A phenylalanine on a loop of the Pemk-like protein from Pseudomonadota marked the site for an 82-residue minibinder, together with a target helix that mixed hydrophobic and charged side chains. All structures and outcomes here were inferred by computational prediction, not measured.

Target sequence: MYIPERGDIIHLQFDPASGQEMKGNHFALVVSSKSFNQRGLAFVCPISQGVHSRSFGTVVSLMGTGLHTQGAVHCHQLKSLDWKIRQAKCKEQVPDFIVEDVLLRIEAILSD

Starting binder: MSFEEAKKKAERLIKKRDLTEEEVKFIGEMLENLYTKEMSPEEVFLEIRKNYEDPRFIHIAKSILGEVFQIDFFSEEFWKLQ

Structure prediction before any mutation:
């Protein structure tokens, strides 16, 4: 059984009738540890290809990483979700320096 | 923003990263070149790529300089210069 790990890009299946999340975002970066996630929840940041030219402090671009996933990680949209109900599937893993950057930005937001 | 303010902001961002003295010096040089307009953002983008192949440092340099100067070094414009 797959258990999300920190640094995984996961695909999430959403049921609009659930009412617990916004439409349109099917990929996210897992930022919580596997030991936390194994109980069924994970902390994640959405990934999107939208315009982000003025969000330098809160987004981390995936450009230049060689990943198949395009866009940027939206660190300020950190959320907890039930990855089992959403049938999370790992698409790929980001390089360590991406997760390091995302964690630093989350920490800065929380400590400000 | 004054050059001293830009330097202090860059120093705070650098302090959170594990960078060599050589890498820190390079970011400082590019920061000064952007502030004084000795180099355009396009020229700085190319200089980073010319001097470094390590994807980790390339990402860090673009992120720090971009945040300090509000320049999106990850945009399609810069990507096309590769």
């Amino acid at each position: 059984m797959y258990i999300p790990e920190r640094g995984d890009i996961i695909h999430l299946q959403f049921d609009p009738a659930s009412g617990q999340e916004m439409k349109g975002n099917h990929f996210a970066l897992v930022v919580s540890s596997k030991s936390f996630n194994q109980r069924g929840l994970a902390f994640v940041c959405p990934i999107s290809q939208g315009v982000h030219s003025r969000s330098f402090g809160t987004v981390v671009s995936l450009m230049g990483t060689g990943l198949h996933t395009q866009g940027a990680v939206h660190c300020h949209q950190l959320k907890s979700l039930d990855w089992k109900i959403r049938q999370a599937k790992c698409k790929e893993q980001v390089p360590d320096f991406i997760v390091e950057d995302v964690l630093l930005r989350i920490e800065a937001i929380l400590s400000d | 923003m004054s050059f001293e303010e830009a330097k202090k902001k860059a120093e705070r961002l650098i302090k959170k990263r594990d960078l060599t003295e050589e890498e820190v010096k390079f970011i400082g040089e590019m920061l000064e070149n952007l502030y004084t307009k000795e180099m355009s953002p396009e020229e700085v983008f190319l200089e980073i790529r010319k001097n470094y192949e390590d994807p980790r440092f390339i990402h860090i340099a673009k992120s720090i300089l971009g945040e300090v100067f509000q320049i999106d070094f990850f945009s399609e414009e810069f990507w096309k210069l590769q």

In the starting model, the binder's Lys16 and Arg17 lay against target Leu104, while its fourth helix met target Phe97, Asp101 and Arg105. The binder's following loop and fifth helix reached target Phe56, Ser61 and Met63. Each design was made from the running best, initially this binder, and substitutions were carried forward only where stated.

## Design 1

Binder Gly66, which grazed target Phe56, went to Trp, and Glu67, salt-bridged to target Arg105, went to Met. Predicted binding was far worse than that of the running best. No reliable pose emerged. Crowding by the indole or loss of the charge pair could have been responsible.

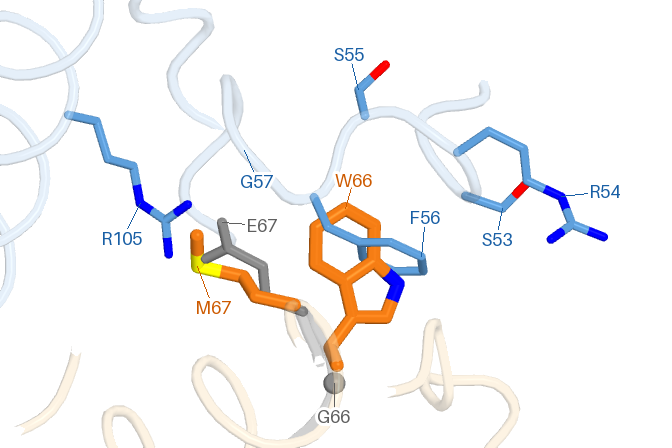
Gly66 to Trp and Glu67 to Met, laid onto the earlier pose near target Phe56 and Arg105, with old side chains gray, new ones orange and target residues blue. Only one of the repeated predictions is pictured each time, with dashes for its possible hydrogen bonds; a bond that most other predictions lack is treated as absent in the text.

## Design 2

Gln70, a binder loop residue resting on target Phe56, was changed to Tyr. The swap was predicted to leave a much weaker binder. The complex could not be modelled with confidence. Although two aromatic rings can stack, this spot may have lacked room for a rigid ring.

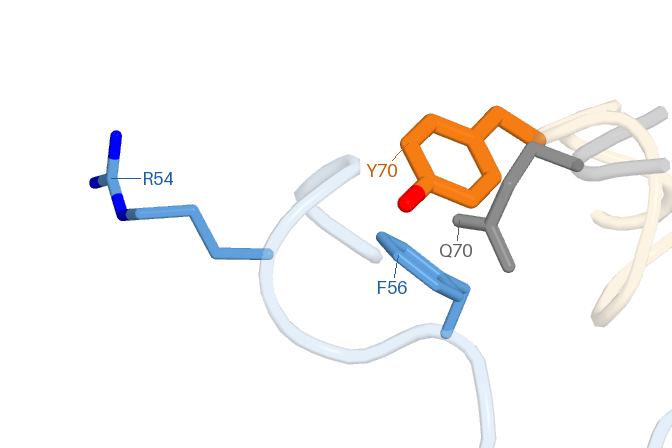
Gln70 to Tyr beside target Arg54 and Phe56.

## Design 3

Gly66 to Tyr, at the fringe of target Phe56, was paired with Phe74 to Tyr, where the binder's loop lay on target Ser61. Expected affinity was sharply reduced. With no dependable pose, added bulk at 66 could not be told apart from the new hydroxyl at 74 as the cause.

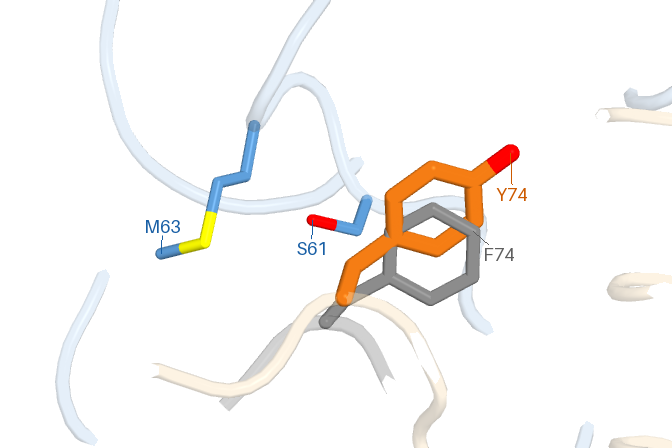
Phe74 to Tyr near target Ser61 and Met63.

## Design 4

Binder Phe74, the ring against target Ser61, was changed on its own to Gln. The computed binding call was a large loss. The binder's placement became uncertain, suggesting that a polar amide could not replace the ring's broad nonpolar face.

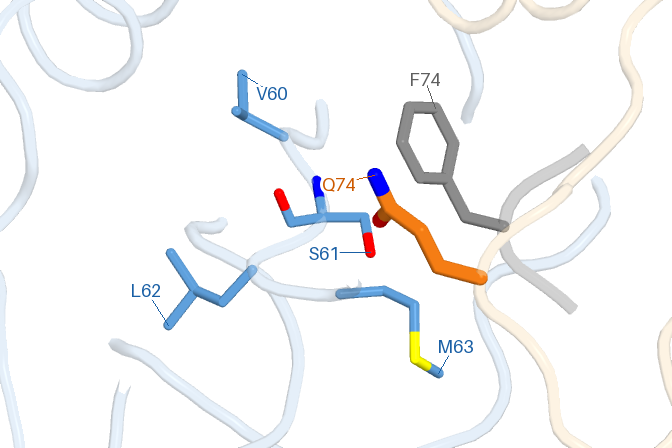
Phe74 to Gln, laid onto the earlier pose by target Val60 through Met63.

## Design 5

Glu67, the partner of target Arg105 on the binder's fourth helix, was changed to Asp. The bottom line was greatly improved predicted binding. Asp67 kept the salt bridge, although binder Ser63 lost its hydrogen bond to the same arginine. The contacts did not explain the gain, but a shorter acid may have given up less freedom on pairing. This design became the running best.

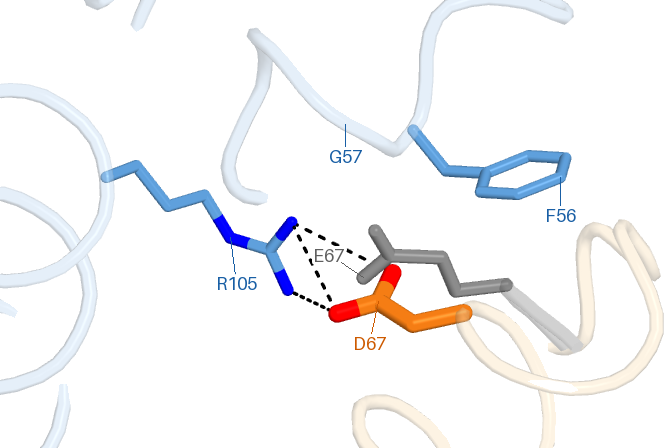
Glu67 to Asp with target Phe56, Gly57 and Arg105.

## Design 6

Binder Gln70, which leaned on target Phe56, went to Ile, and Ile71, which only brushed that ring, went to Trp. Modelled binding fell far below that of the running best. Ile70 still met Phe56, but Trp71 found no lasting partner. The pose moved, adding contacts along the target helix while binder Asp72 left target Phe56 and binder Phe74 left target Ser61. Together the substitutions may have pried the binder's loop away.

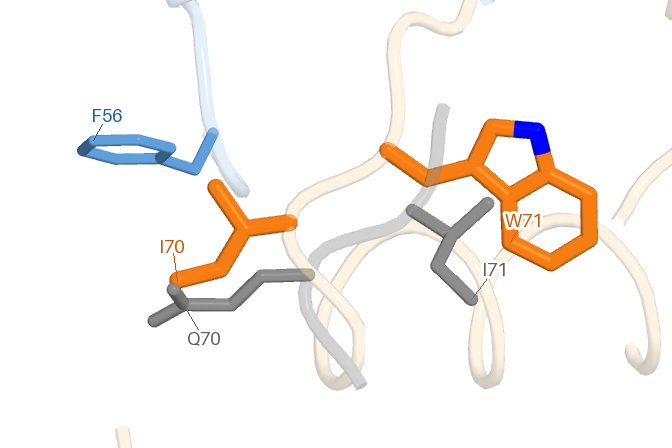
Gln70 to Ile and Ile71 to Trp around target Phe56.

## Design 7

Binder Asp67, paired with target Arg105, was changed to His. Swapping in His was expected to make a far weaker binder. In a shifted pose, His67 touched target Ala108 and hydrogen-bonded to target Asp112. The binder's first helix gained contacts, but the salt bridges to target Arg105 and Asp101 were gone. The acid at 67 had probably helped hold the binder in register.

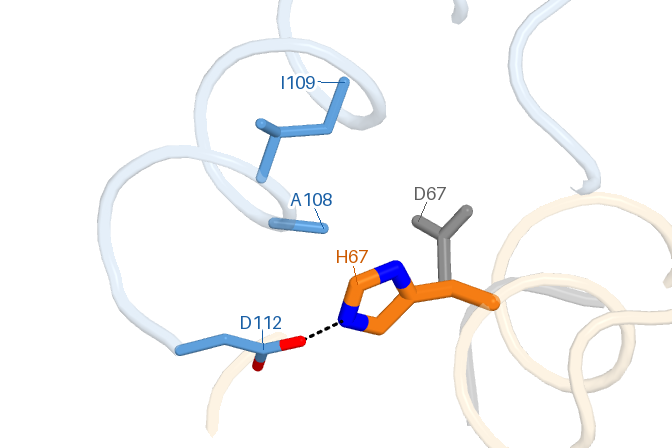
Asp67 to His near target Ala108, Ile109 and Asp112, with the old binder laid onto the new pose.

## Design 8

Binder Lys16, lying on target Leu104, and Phe74, lying on target Ser61, both went to Leu. Predicted affinity dropped steeply. Each leucine kept its predecessor's partner, so the contacts offered no clear explanation. Either the lysine's charge or the flat ring may have mattered.

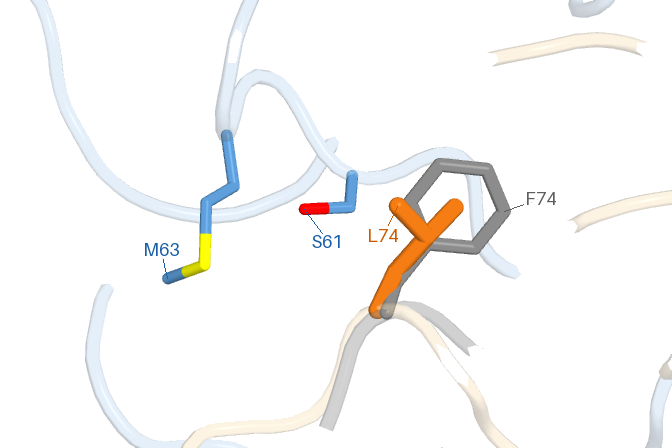
Phe74 to Leu beside target Ser61 and Met63.

## Design 9

Arg17 to Ser came with Glu76 to Gly. Binder Arg17 had bridged to target Asp101 and covered Leu104, close to the like charge of Arg105, while binder Glu76 had no consistent target contact. The predicted call was a heavy loss of binding. No trustworthy pose was found. Serine may have been too short to reach the target, or glycine may have loosened the fifth helix.

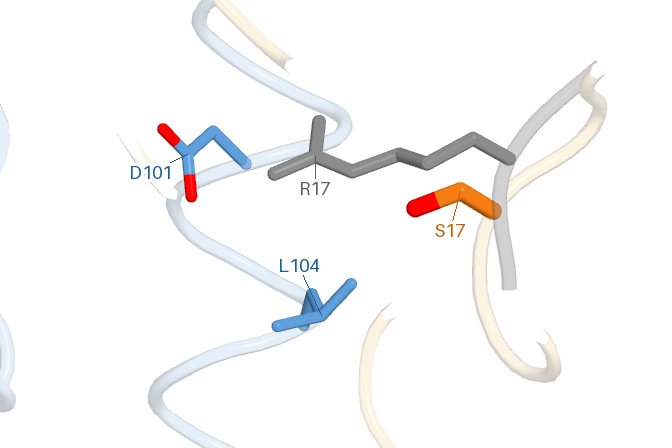
Arg17 to Ser near target Asp101 and Leu104.

## Design 10

Binder Arg17 went to Tyr and Asp67 to Leu, replacing the salt-bridge partners of target Asp101 and Arg105 respectively. The upshot was much poorer computed binding. The binder could not be placed with confidence, plausibly because two charge pairs vanished at once, though their shares could not be separated.

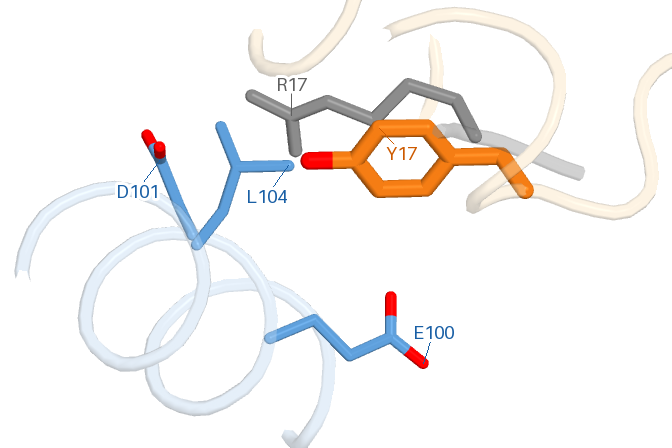
Arg17 to Tyr near target Glu100, Asp101 and Leu104.

## Design 11

The same partners of target Asp101 and Arg105 were changed again, Arg17 to Val and Asp67 to Asn. Binding was modelled as far worse than that of the running best. The binder shifted, with Val17 against target Glu100 and Asn67 just skimming target Gly57 and Arg105. Asn has nearly the shape of Asp without its charge, and fresh packing elsewhere apparently did not make up for the two missing bridges.

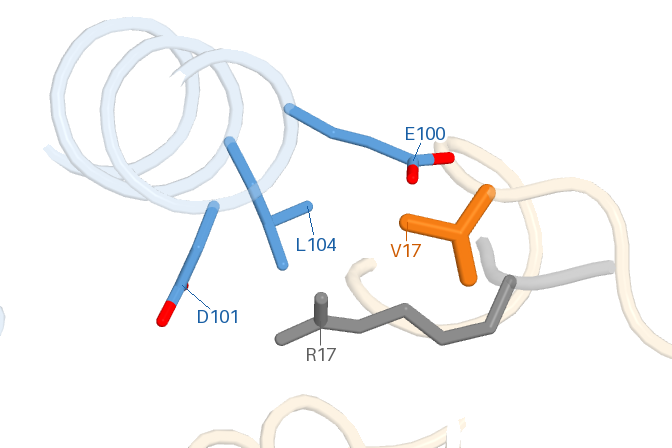
Arg17 to Val with target Glu100, Asp101 and Leu104.

## Design 12

Binder Arg17, which met target Asp101 and Leu104, went to Tyr, and Gln70, on target Phe56, went to Lys. The pair was predicted to leave a much weaker binder. Tyr17 kept the Leu104 contact and hydrogen-bonded to Asp101, while Lys70 stayed on Phe56. A neutral hydrogen bond may have been a poor substitute for the salt bridge.

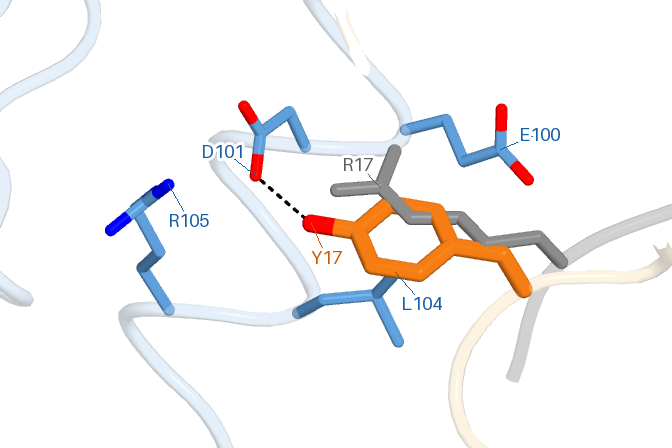
Arg17 to Tyr among target Glu100, Asp101, Leu104 and Arg105.

## Design 13

Gln70 to Lys, at the contact with target Phe56, was combined with Trp79 to Tyr, where the binder's fifth helix rested on target Met63. Predicted affinity improved. Lys70 remained on Phe56, Tyr79 touched both Met63 and target Gly64, and binder Phe74 now reached Met63 too. The smaller ring may have let both aromatics settle around the methionine, although neither substitution was tested alone. Both joined Asp67 in the running best, and the result cast suspicion on Tyr17 in the previous design.

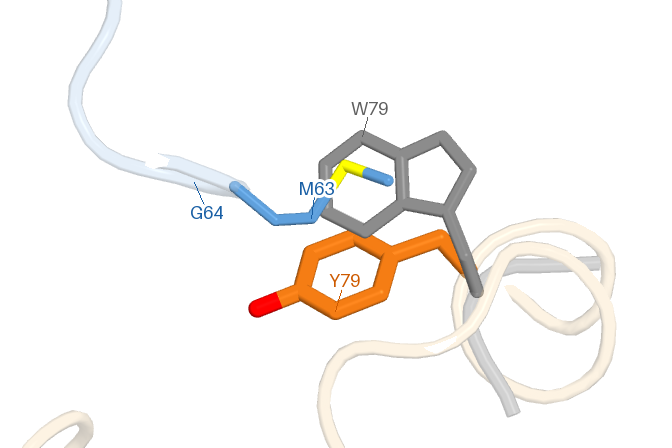
Trp79 to Tyr beside target Met63 and Gly64.

## Design 14

Binder Phe74, now spanning target Ser61 and Met63, was changed to Lys. The modelled binding call was a large loss. Lys74 made no stable target contact, and farther away binder Pro55 left target Phe97 and binder Arg56 lost its bridge to target Glu100. As with Gln, a flexible chain with a polar tip seemed ill suited to this uncharged patch.

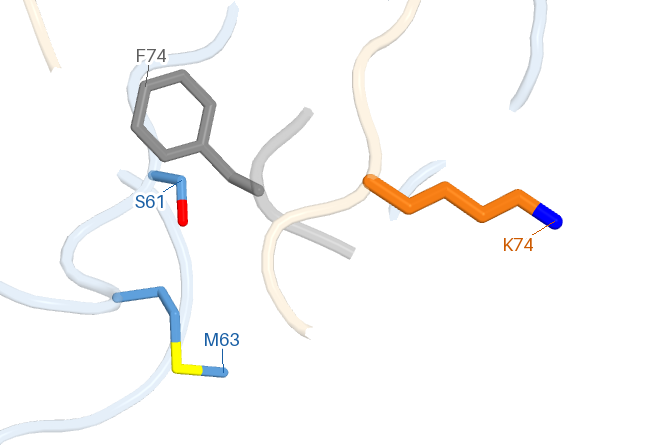
Phe74 to Lys near target Ser61 and Met63.

## Design 15

Binder Lys16, which lay on target Leu104 and by now formed a salt bridge with Glu107, was changed to Arg. The bottom line was far poorer predicted binding. Arg16 kept the packing but not the bridge, and binder His59 traded target Asp101 for Ile98 and the Ser61 backbone. Since the charge was unchanged, the larger guanidinium group probably fitted less well.

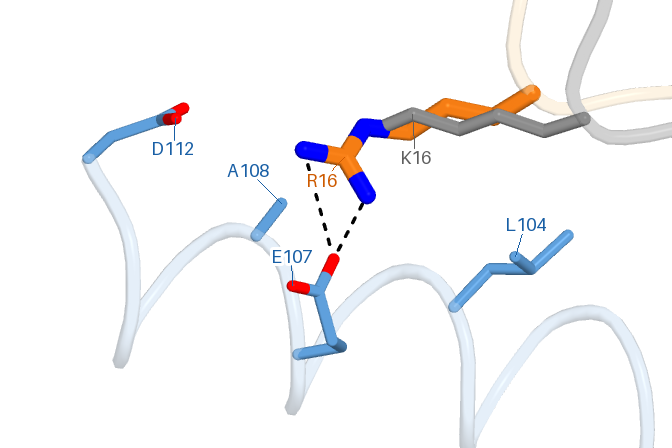
Lys16 to Arg with target Leu104, Glu107, Ala108 and Asp112.

## Design 16

Binder Ile60 went to Leu and Ile71 to Val, at positions in only glancing contact with target Glu100 and Phe56 respectively. Computed binding was far below that of the running best. No convincing pose remained, which such light contacts did not explain. One or both isoleucines may have supported the binder's own fold.

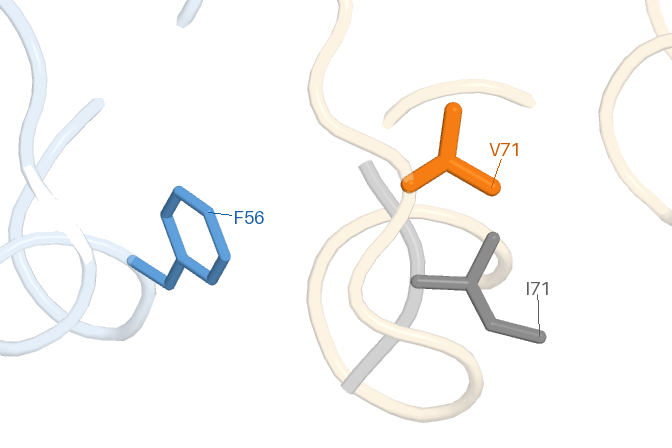
Ile71 to Val beside target Phe56.

## Design 17

His59 to Ile was paired with Lys70 to Arg. Binder His59 had sat against target Phe97 and hydrogen-bonded to Asp101, while binder Lys70 lay on target Phe56. These swaps were expected to leave a far weaker binder. Its position on the target was unresolved. Ile could not supply the side-chain hydrogen bond, a plausible cause, but the bulkier Arg70 may also have contributed.

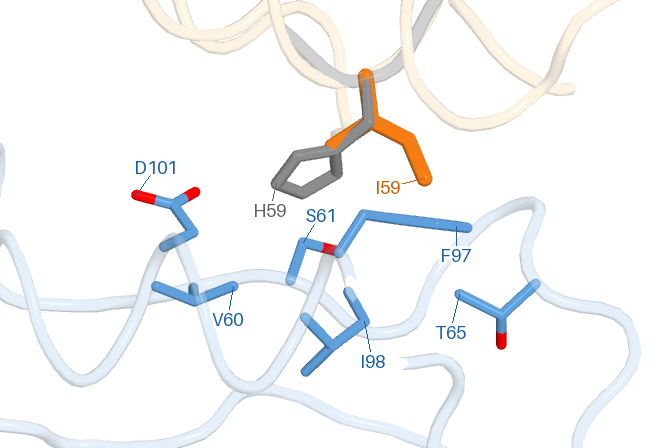
His59 to Ile, laid onto the earlier pose near target Ser61, Phe97, Ile98 and Asp101.

## The overall best

Design 13 was the best, carrying Glu67 to Asp, Gln70 to Lys and Trp79 to Tyr. Its predicted binding was far better than that of the start, and its interface was modelled with confidence.

Final binder: MSFEEAKKKAERLIKKRDLTEEEVKFIGEMLENLYTKEMSPEEVFLEIRKNYEDPRFIHIAKSILGDVFKIDFFSEEFYKLQ

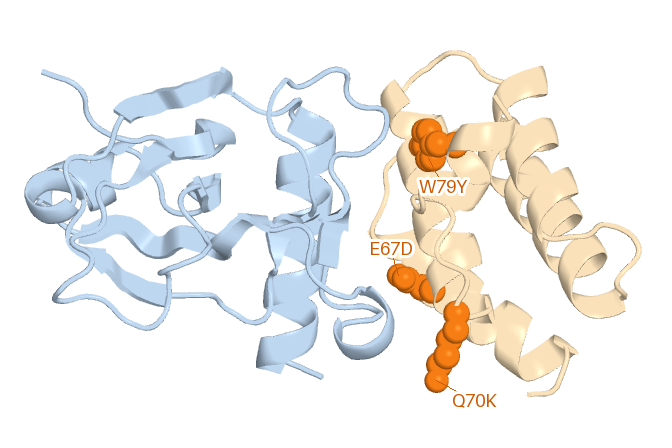
The final complex, with the target pale blue, the binder pale orange and the substituted Asp67, Lys70 and Tyr79 side chains as orange spheres.

Along the target helix, the predictions favored matched charges around hydrophobic packing. The clearest preference was an acid at binder position 67 facing target Arg105, with Asp ahead of Glu. Binder Lys16 and Arg17 both covered target Leu104, the first bridging to Glu107 and the second to Glu100 and Asp101. Binder Pro55, Arg56 and His59 gathered on target Phe97, with Arg56 also bridging to Glu100 and His59 hydrogen-bonding to Asp101. The case for Arg17 and His59 was less direct, since neither was changed alone.

Across target Phe56 to Gly64, the predictions favored Phe at binder position 74 on Ser61 and Met63, along with the combination of a slender Lys70 on Phe56 and Tyr79 on Met63 and Gly64. They argued against removing the salt bridges, putting Gln or Lys at 74, or adding rings beside target Phe56. They also gave no reason to treat conservative substitutions as safe, whether Arg for Lys16 or the joint replacement of Ile60 and Ile71.